Client: The target is a response regulator receiver domain-containing protein from Cocleimonas: MLATTTFPSIAIVDDDESILDSLEMVLENQHWDTQTYISGSAFLADFGQYQPDCIILDAHFPGLRGVEVVKSIKSLNKTIPIIILTAYPKAPETLEIEELGVVEVLAKPITAEILIEHVERILV

The starting antibody Fv, numbered sequentially along each chain, is: VH: QVQLQQPGAELVKPGASVKLSCKASGYTSLNQKMNWVKQRPGQGLEWIGNIKPARGKTNYNERFKSKATLTVDTSSSTAYMQLSSLTSDDSAVYYCARDDLGNKGLEYWGQGTLVTVSA VL: EIVMTQAAPSVPVTPGESVSISCRSSKSSLNSKIQPSLYWFLQRPGQSPQLLIYRDSNLFSGVPDRFSGSGSGTAFTLRISRVEAEDVGVYYCLQEELRSATFGAGTKLELK

Backbone model:
């Protein structure tokens, strides 16, 4: 058992700043730290130096595809749980991401209560 | 190795503002918080606040909310703290200090900038 | 708002003795999600603070093993065995919160 951080850390990757602001507030109220990223490329630039306890990732970005972001995460660390939070849970791209081994696919919109329940289960 | 470079001294007049810089070198991370700490001569350390570089999100000690404004320029790896409406109580050394990857606290400290507020 | 109390403003010591420095947090223990979050720093005269102990009891790399941290909850102790002249300075505890941090007032270690 290796406790390595003061607060569990959650990375949130979404191109919508209002989503980032909302999720930051919801999750930090649970005494979980957050790091928010407006793009998959911004997250991947940090990821070699920063290893979160959980990643919440939108499946669909302009530019770099969510599939490529998940592949890059898995190539560096296969053990970090990934939650996909997407408006398109049944899209072909989302189904492809599911086959890569994410722990959950959750549809937008989502209530704070439901999101917290899923994250709590992962961080335990 | 990570180094935090701060100017050594600033001499400023009461009522003015000053903008202190803290330039990081060695490596930078979009998620590493930059912290600022005040120490008046012969006194202890006071945490002022921090800033997350990626989106500029800040947290402030309540006592400093109306005094300090934290910003960051990620393209130059430089954090800034602006101190406004300076009085003699603001004369102090101001340190920047950086978290490591979120697990060891304030590992890296600048040398501090001595701010002297004098008529 | 958390208050960190270092009750002793100074501690006189003879080289070779062991010494303990105390830090108490006003932080409530009612939040079961609290992780180890206390840090110890040394500031030698004319220098920036340096990290000694992180997350209650972990010895920072390069710090001599005669330094140790203990305690949990609201009461914490930094112990220095076999004090040396280079250990002179002011010792600060820091309590980290998610969006804030609070230093203790400091304890000056002085040679007798």
């Amino acid at each position: 058992m290796l406790a390595t951080t003061t607060f569990p850390s959650i990375a949130i990757v979404d191109d919508d700043e209002s989503i980032l602001d909302s999720l930051e507030m919801v999750l930090e109220n649970q005494h979980w730290d957050t790091q928010t990223y407006i793009s998959g490329s911004a997250f991947l630039a940090d990821f070699g130096q920063y290893q979160p306890d959980c990643i919440i990732l939108d499946a669909h970005f302009p530019g770099l595809r969510g599939v490529e972001v998940v592949k890059s995460i898995k190539s560096l660390n296969k053990t970090i749980p990934i939650i996909i939070l997407t408006a398109y849970p049944k899209a072909p791209e989302t189904l492809e991401i599911e086959e890569l081994g994410v722990v959950e696919v959750l549809a937008k919109p989502i209530t704070a209560e439901i999101l917290i329940e899923h994250v709590e289960r992962i961080l335990v | 190795q990570v180094q935090l470079q701060q100017p050594g001294a600033e001499l400023v007049k009461p009522g003015a503002s000053v903008k202190l810089s803290c330039k990081a070198s060695g490596y930078t991370s979009l998620n590493q918080k930059m912290n600022w700490v005040k120490q008046r001569p012969g006194q202890g350390l006071e945490w002022i606040g921090n800033i997350k570089p990626a989106r500029g999100k800040t947290n402030y000690n309540e006592r400093f909310k109306s005094k300090a404004t934290l910003t960051v320029d990620t393209s130059s790896s430089t954090a800034y703290m602006q101190l406004s409406s300076l009085t003699s109580d603001d004369s102090a050394v101001y340190y920047c200090a950086r978290d490591d990857l979120g697990n060891k606290g304030l590992e890296y400290w600048g040398q501090g900038t001595l701010v002297t507020v004098s008529a | 708002e958390i208050v960190m109390t270092q009750a002793a403003p100074s501690v006189p010591v003879t080289p070779g003795e062991s010494v303990s420095i105390s830090c108490r947090s006003s932080k409530s223990s009612l939040n079961s999600k609290i992780q180890p979050s206390l840090y110890w720093f040394l500031q030698r005269p004319g220098q920036s603070p340096q990290l000694l102990i992180y997350r209650d009891s972990n010895l920072f790399s390069g710090v001599p093993d005669r330094f140790s941290g203990s305690g949990s909850g609201t009461a914490f102790t930094l112990r220095i065995s076999r004090v040396e002249a280079e250990d002179v300075g002011v010792y600060y505890c820091l309590q980290e919160e998610l969006r804030s941090a609070t230093f203790g007032a400091g304890t000056k270690l002085e040679l007798k």

Consultant: All structures and binding effects here are computed by a model, not measured.

Client: Round one makes heavy-chain Thr28Ser, Asn31Gln, Lys52Thr and Arg55Phe. What happens?

Consultant: Lys52 and Arg55 form salt bridges with target Glu17, Asp21, Glu24, Glu28 and Asp33 between them; Asn31 hydrogen-bonds to target Gln35, and Thr28 grazes target Gln49. Computed binding goes down sharply. No reliable pose emerges, plausibly because two positive charges facing an acidic surface disappear.

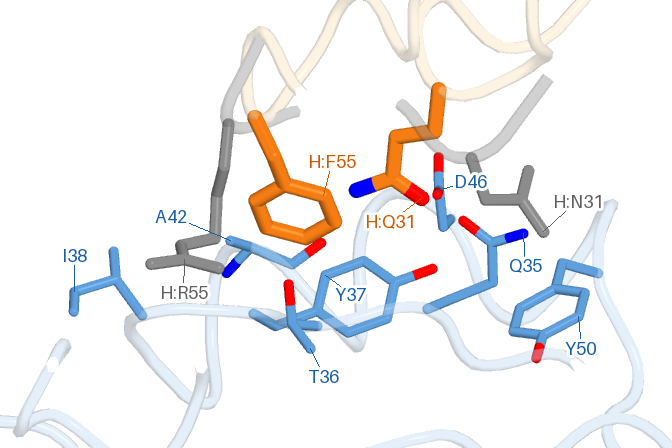
Heavy-chain Arg55Phe and Asn31Gln overlaid on the earlier pose near target Gln35, Thr36 and Asp46, with old side chains gray, new ones orange and target residues blue. Each close-up shows one of several predicted models, with close polar atoms joined by dashes; the discussion ignores those that don't recur across predictions.

Client: What about heavy-chain Arg55His with light-chain Gln35Met, Ser37Thr and Leu98Phe?

Consultant: Arg55 pairs with target Glu17 and Asp21, Gln35 and Ser37 lie by target Thr6, and Leu98 nestles against target Phe7, His31 and Trp32. This variant is predicted to bind far worse. Its placement is uncertain, but a shorter, mostly neutral histidine would struggle to replace arginine's salt bridges.

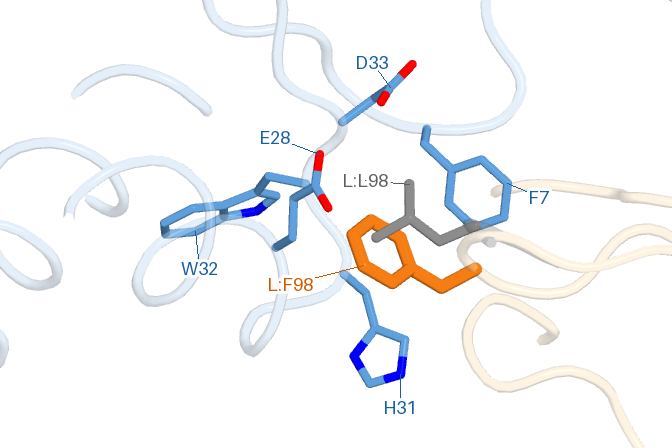
Light-chain Leu98Phe overlaid on the earlier pose near target Phe7, His31 and Trp32.

Client: Next come light-chain Gln35Asn, Pro36Val, Ser37Ala and Glu96Arg.

Consultant: The first three, in CDR-L1, meet target Thr6, while Glu96 rests against target Phe7. Predicted binding is improved, making this the best design so far. The pose shifts: Asn35, Ala37 and Arg96 all contact target Phe7. Heavy-chain Tyr27 gains a hydrogen bond to target Asp46, and heavy-chain Asn31 trades its bond with target Gln35 for one with Thr36. Added positive charge may suit this acidic target, though the changes share the credit.

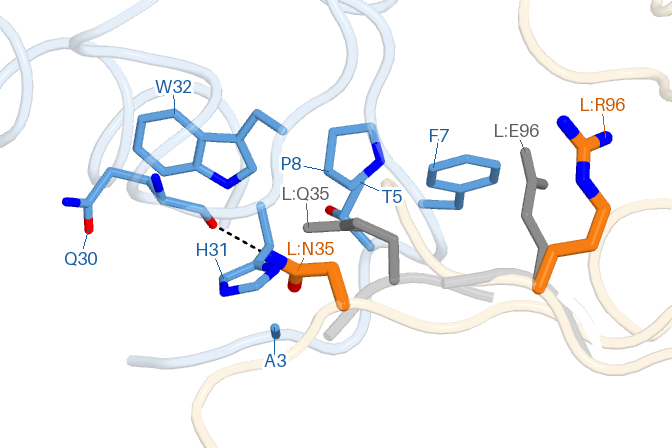
Light-chain Gln35Asn and Glu96Arg near target Phe7 and Pro8, with the old binder overlaid on the new pose.

Client: Building on that, how do heavy-chain Asn103Ile and light-chain Tyr39Asp and Leu98Phe fare?

Consultant: Asn103 hydrogen-bonds to the backbone of target Phe7, Tyr39 skims that residue, and Leu98 contacts target Glu28, His31 and Asp33. Computed binding goes down. Phe98 keeps those neighbours and adds target Trp32, so the cost may lie in isoleucine's missing hydrogen bond or the added negative charge.

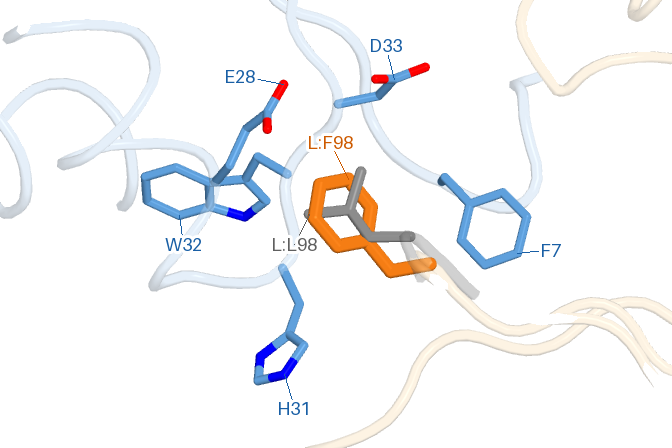
Light-chain Leu98Phe beside target Glu28, His31 and Trp32.

Client: And heavy-chain Leu101Ala with light-chain Asn35Val and Arg55Tyr?

Consultant: Leu101 in CDR-H3 leans on target Asp46 and Tyr50, Asn35 meets target Phe7 and Pro8, and light-chain Arg55 brushes that same loop. The set is predicted to diminish binding greatly. With no dependable pose, the loss of leucine's bulk is only a possible cause.

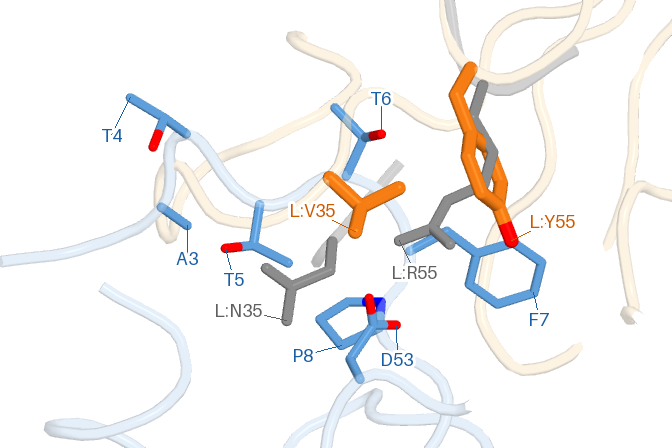
Light-chain Asn35Val and Arg55Tyr overlaid on the earlier pose near target Thr5, Phe7 and Pro8.

Client: Round six tries heavy-chain Asn31Gly and Arg55Asn with light-chain Lys33Arg and Val36Ala.

Consultant: Asn31 bonds to the backbone of target Thr36, and Arg55 pairs with target Glu17, Asp21 and Glu24; both light-chain residues make only faint contact. Predicted binding is greatly reduced. The new contacts are unclear, but removing arginine from that acidic helix is a likely contributor.

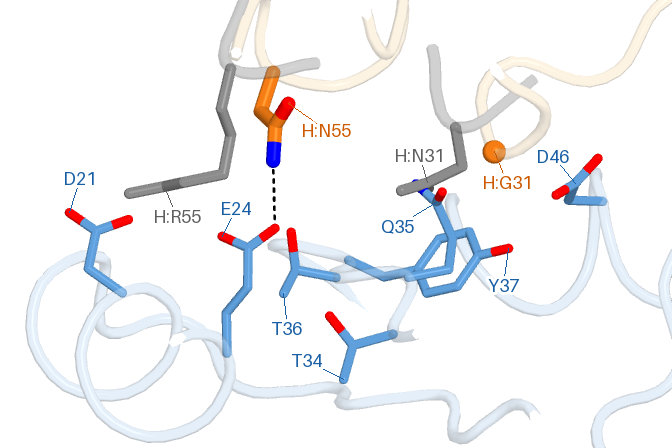
Heavy-chain Arg55Asn and Asn31Gly near target Asp21, Glu24 and Thr36.

Client: What do light-chain Ser32Lys, Asn35Arg and Glu97Thr do?

Consultant: Ser32 has no lasting contact, Asn35 lies against target Phe7 and Pro8, and Glu97 grazes Phe7. They are predicted to boost binding, and carry forward into the best design so far. Arg35 spans target Thr6, Phe7 and Pro8, while Lys32 stays unengaged and Thr97 peripheral. Each change makes the binder more positive, so longer-range attraction may help alongside arginine's reach.

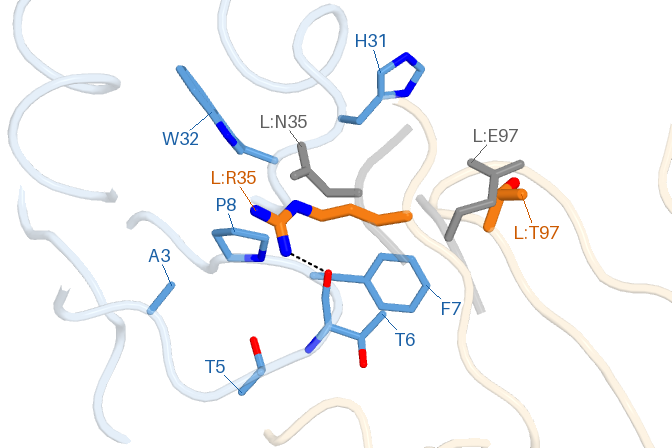
Light-chain Asn35Arg and Glu97Thr near target Thr6, Phe7 and Pro8.

Client: From there, what about heavy-chain Gly102Lys with light-chain Arg35Lys, Ala37Ser and Thr97Asp?

Consultant: Arg35 and Ala37 cover target Thr6 and Phe7; Gly102 just reaches target Tyr50, and Thr97 skims Phe7. The variant is predicted to bind worse. Lys35 moves to target His31 and Ser37 loosens from the loop. Net charge is unchanged, suggesting that fit matters too.

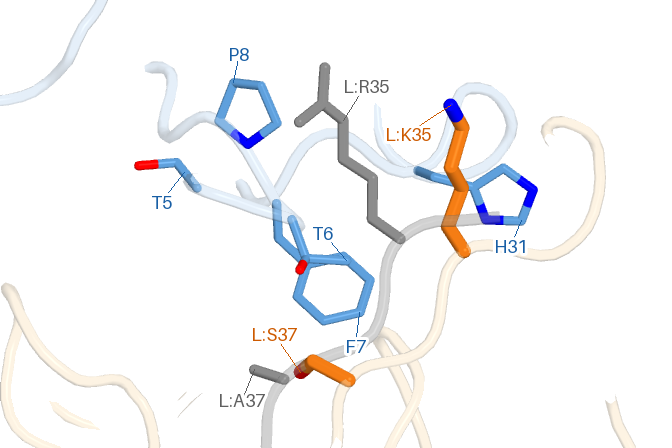
Light-chain Arg35Lys and Ala37Ser near target Thr6, Phe7 and His31.

Client: Round nine combines heavy-chain Arg55Asn and Lys57Phe with light-chain Arg96Asp.

Consultant: Arg55 pairs with target Glu17 and Asp21, Lys57 with target Glu28, and Arg96 lightly touches target Phe7. Computed binding goes down steeply. The antibody relocates, bringing Asn55 and Phe57 to target Glu98, and Asp96 to target Arg121. Shedding so much positive charge probably undermines the match with the original site.

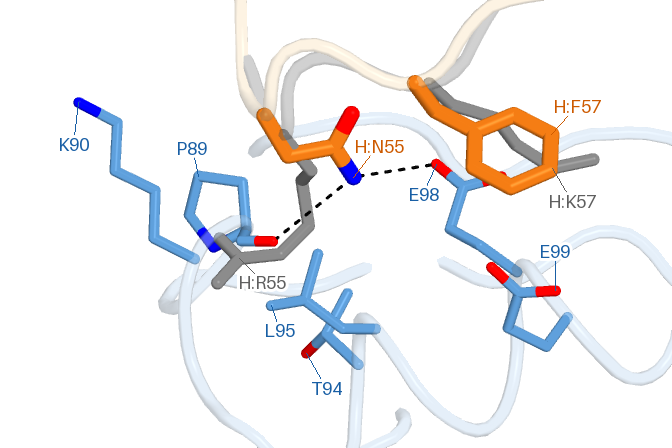
Heavy-chain Arg55Asn and Lys57Phe near target Pro89, Leu95 and Glu98, with the old binder overlaid on the new pose.

Client: How about heavy-chain Leu101Asp, Gly102Met and Asn103Tyr, all in CDR-H3?

Consultant: Leu101 sits against target Asp46 and Tyr50, while the other two only brush the surface. The trio is predicted to be very harmful. Asp101 loses contact, perhaps repelled by target Asp46, and its enlarged neighbours add only glancing touches.

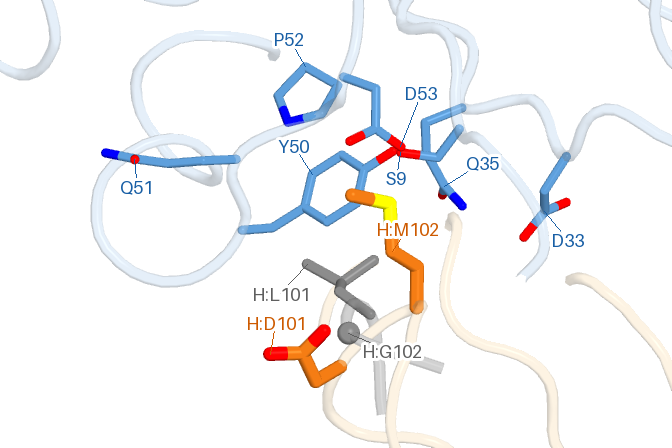
Heavy-chain Gly102Met and Leu101Asp near target Asp33, Gln35 and Tyr50.

Client: And heavy-chain Ala54Tyr and Asn103Lys with light-chain Thr97Leu?

Consultant: All three start with marginal contacts, Ala54 at target Thr36 and the others around target Phe7. Predicted binding is much reduced. Tyr54 gains packing along target Thr36 to Ile38 and a backbone hydrogen bond, but heavy-chain Arg55 leaves Thr36 and heavy-chain Leu101 leaves target Asp46. The ring may unsettle existing contacts, though these shifts don't clearly explain so large a drop.

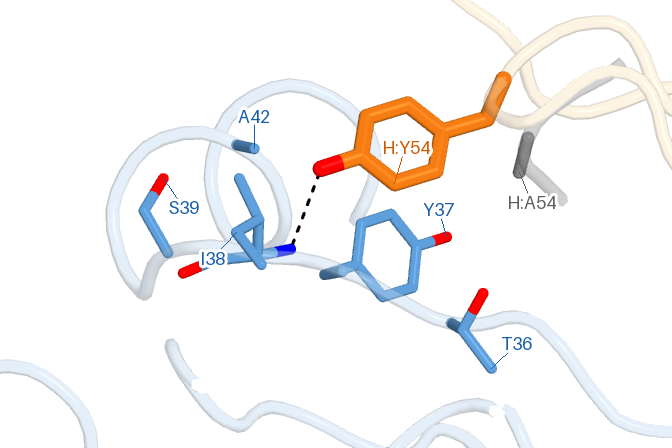
Heavy-chain Ala54Tyr beside target Thr36, Tyr37 and Ile38.

Client: Round twelve brings heavy-chain Lys52Arg with light-chain Arg35Asn and Arg96Lys.

Consultant: Lys52 bridges target Glu24, Glu28 and Asp33, Arg35 covers target Thr6 to Pro8, and Arg96 grazes Phe7. The changes are predicted to diminish binding. Of those acids, Arg52 keeps only Asp33, and Asn35 trades target Thr6 and Pro8 for His31. Lysine's compact tip may fit the acidic cluster better.

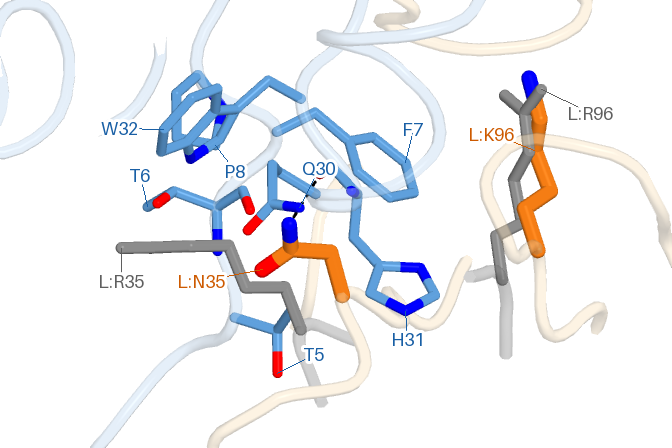
Light-chain Arg35Asn and Arg96Lys near target Phe7 and His31.

Client: What follows from heavy-chain Tyr27Gln and Asn31Asp with light-chain Tyr39Asp?

Consultant: Tyr27 hydrogen-bonds to target Asp46, Asn31 to the backbone of target Thr36, and Tyr39 skims target Phe7. Computed binding goes down a long way. Both bonds vanish, and the two new carboxylates are probably unwelcome near an acidic surface.

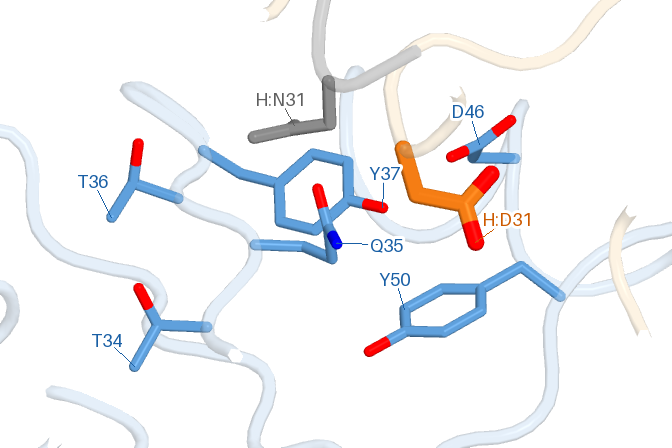
Heavy-chain Asn31Asp near target Gln35, Thr36 and Asp46.

Client: Consider heavy-chain Tyr27Gly, Leu101Glu and Asn103His.

Consultant: Tyr27 and Leu101 both engage target Asp46, while Asn103 sits loosely by target Phe7, Asp33 and Tyr50. This design is predicted to bind much worse. No trustworthy pose results; removing both side chains from Asp46 and offering it an acid is a plausible cause.

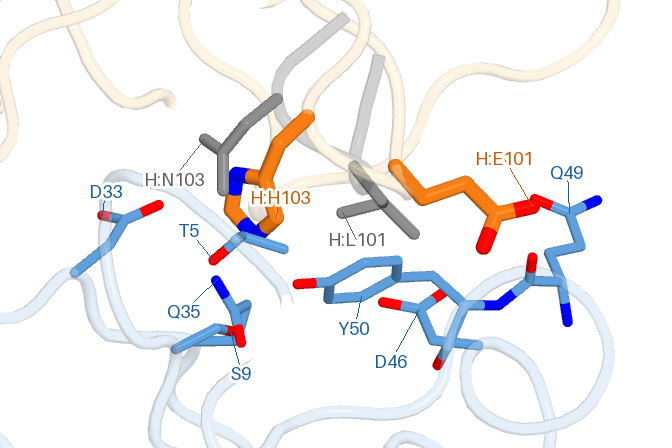
Heavy-chain Asn103His and Leu101Glu overlaid on the earlier pose near target Asp33, Asp46 and Tyr50.

Client: What about heavy-chain Lys33Phe and Asn103Val with light-chain Ala37Gln?

Consultant: Lys33 forms a salt bridge with target Asp33, Asn103 brushes that acid, and Ala37 fits against target Thr6 and Phe7. Predicted binding is reduced. Phe33 and Val103 find no stable partner, and Gln37 retains only Phe7. Heavy-chain Lys52 also loses target Glu28 and Asp33. Although heavy-chain Lys104 picks up Asp33, the charge network seems weakened.

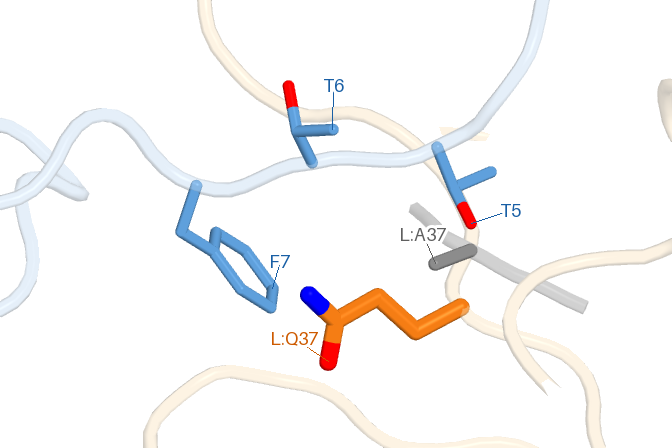
Light-chain Ala37Gln near target Thr5, Thr6 and Phe7.

Client: Which design comes out best overall?

Consultant: The one from round seven, predicted to bind far better than the start. It carries light-chain Ser32Lys, Gln35Arg, Pro36Val, Ser37Ala, Glu96Arg and Glu97Thr: VH: QVQLQQPGAELVKPGASVKLSCKASGYTSLNQKMNWVKQRPGQGLEWIGNIKPARGKTNYNERFKSKATLTVDTSSSTAYMQLSSLTSDDSAVYYCARDDLGNKGLEYWGQGTLVTVSA VL: EIVMTQAAPSVPVTPGESVSISCRSSKSSLNKKIRVALYWFLQRPGQSPQLLIYRDSNLFSGVPDRFSGSGSGTAFTLRISRVEAEDVGVYYCLQRTLRSATFGAGTKLELK

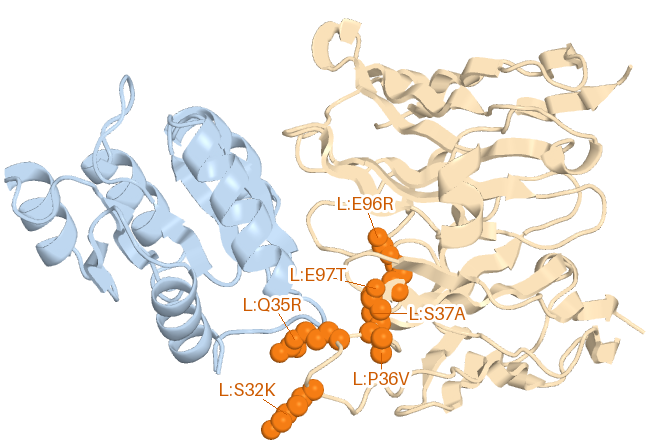
The whole final complex, with the target pale blue, the binder pale orange and side chains differing from the start as orange spheres.

Client: So what does this target want from a binder?

Consultant: The predictions favor positive side chains facing its acidic helix and Asp33: heavy-chain Lys33, Lys52, Arg55 and Lys57. They also favor hydrogen-bond donors at heavy-chain Tyr27, Ser29 and Asn31, and hydrophobic heavy-chain Leu101 against target Tyr50. Around target Phe7, the preferred light-chain set is a long Arg35, a small Ala37 and a nonpolar Leu98, with no acids at 96 and 97.

They argue against adding acids, stripping the heavy-chain charges, or adding bulk merely to gain contacts. Because the changes come in groups, each single-position preference remains an inference.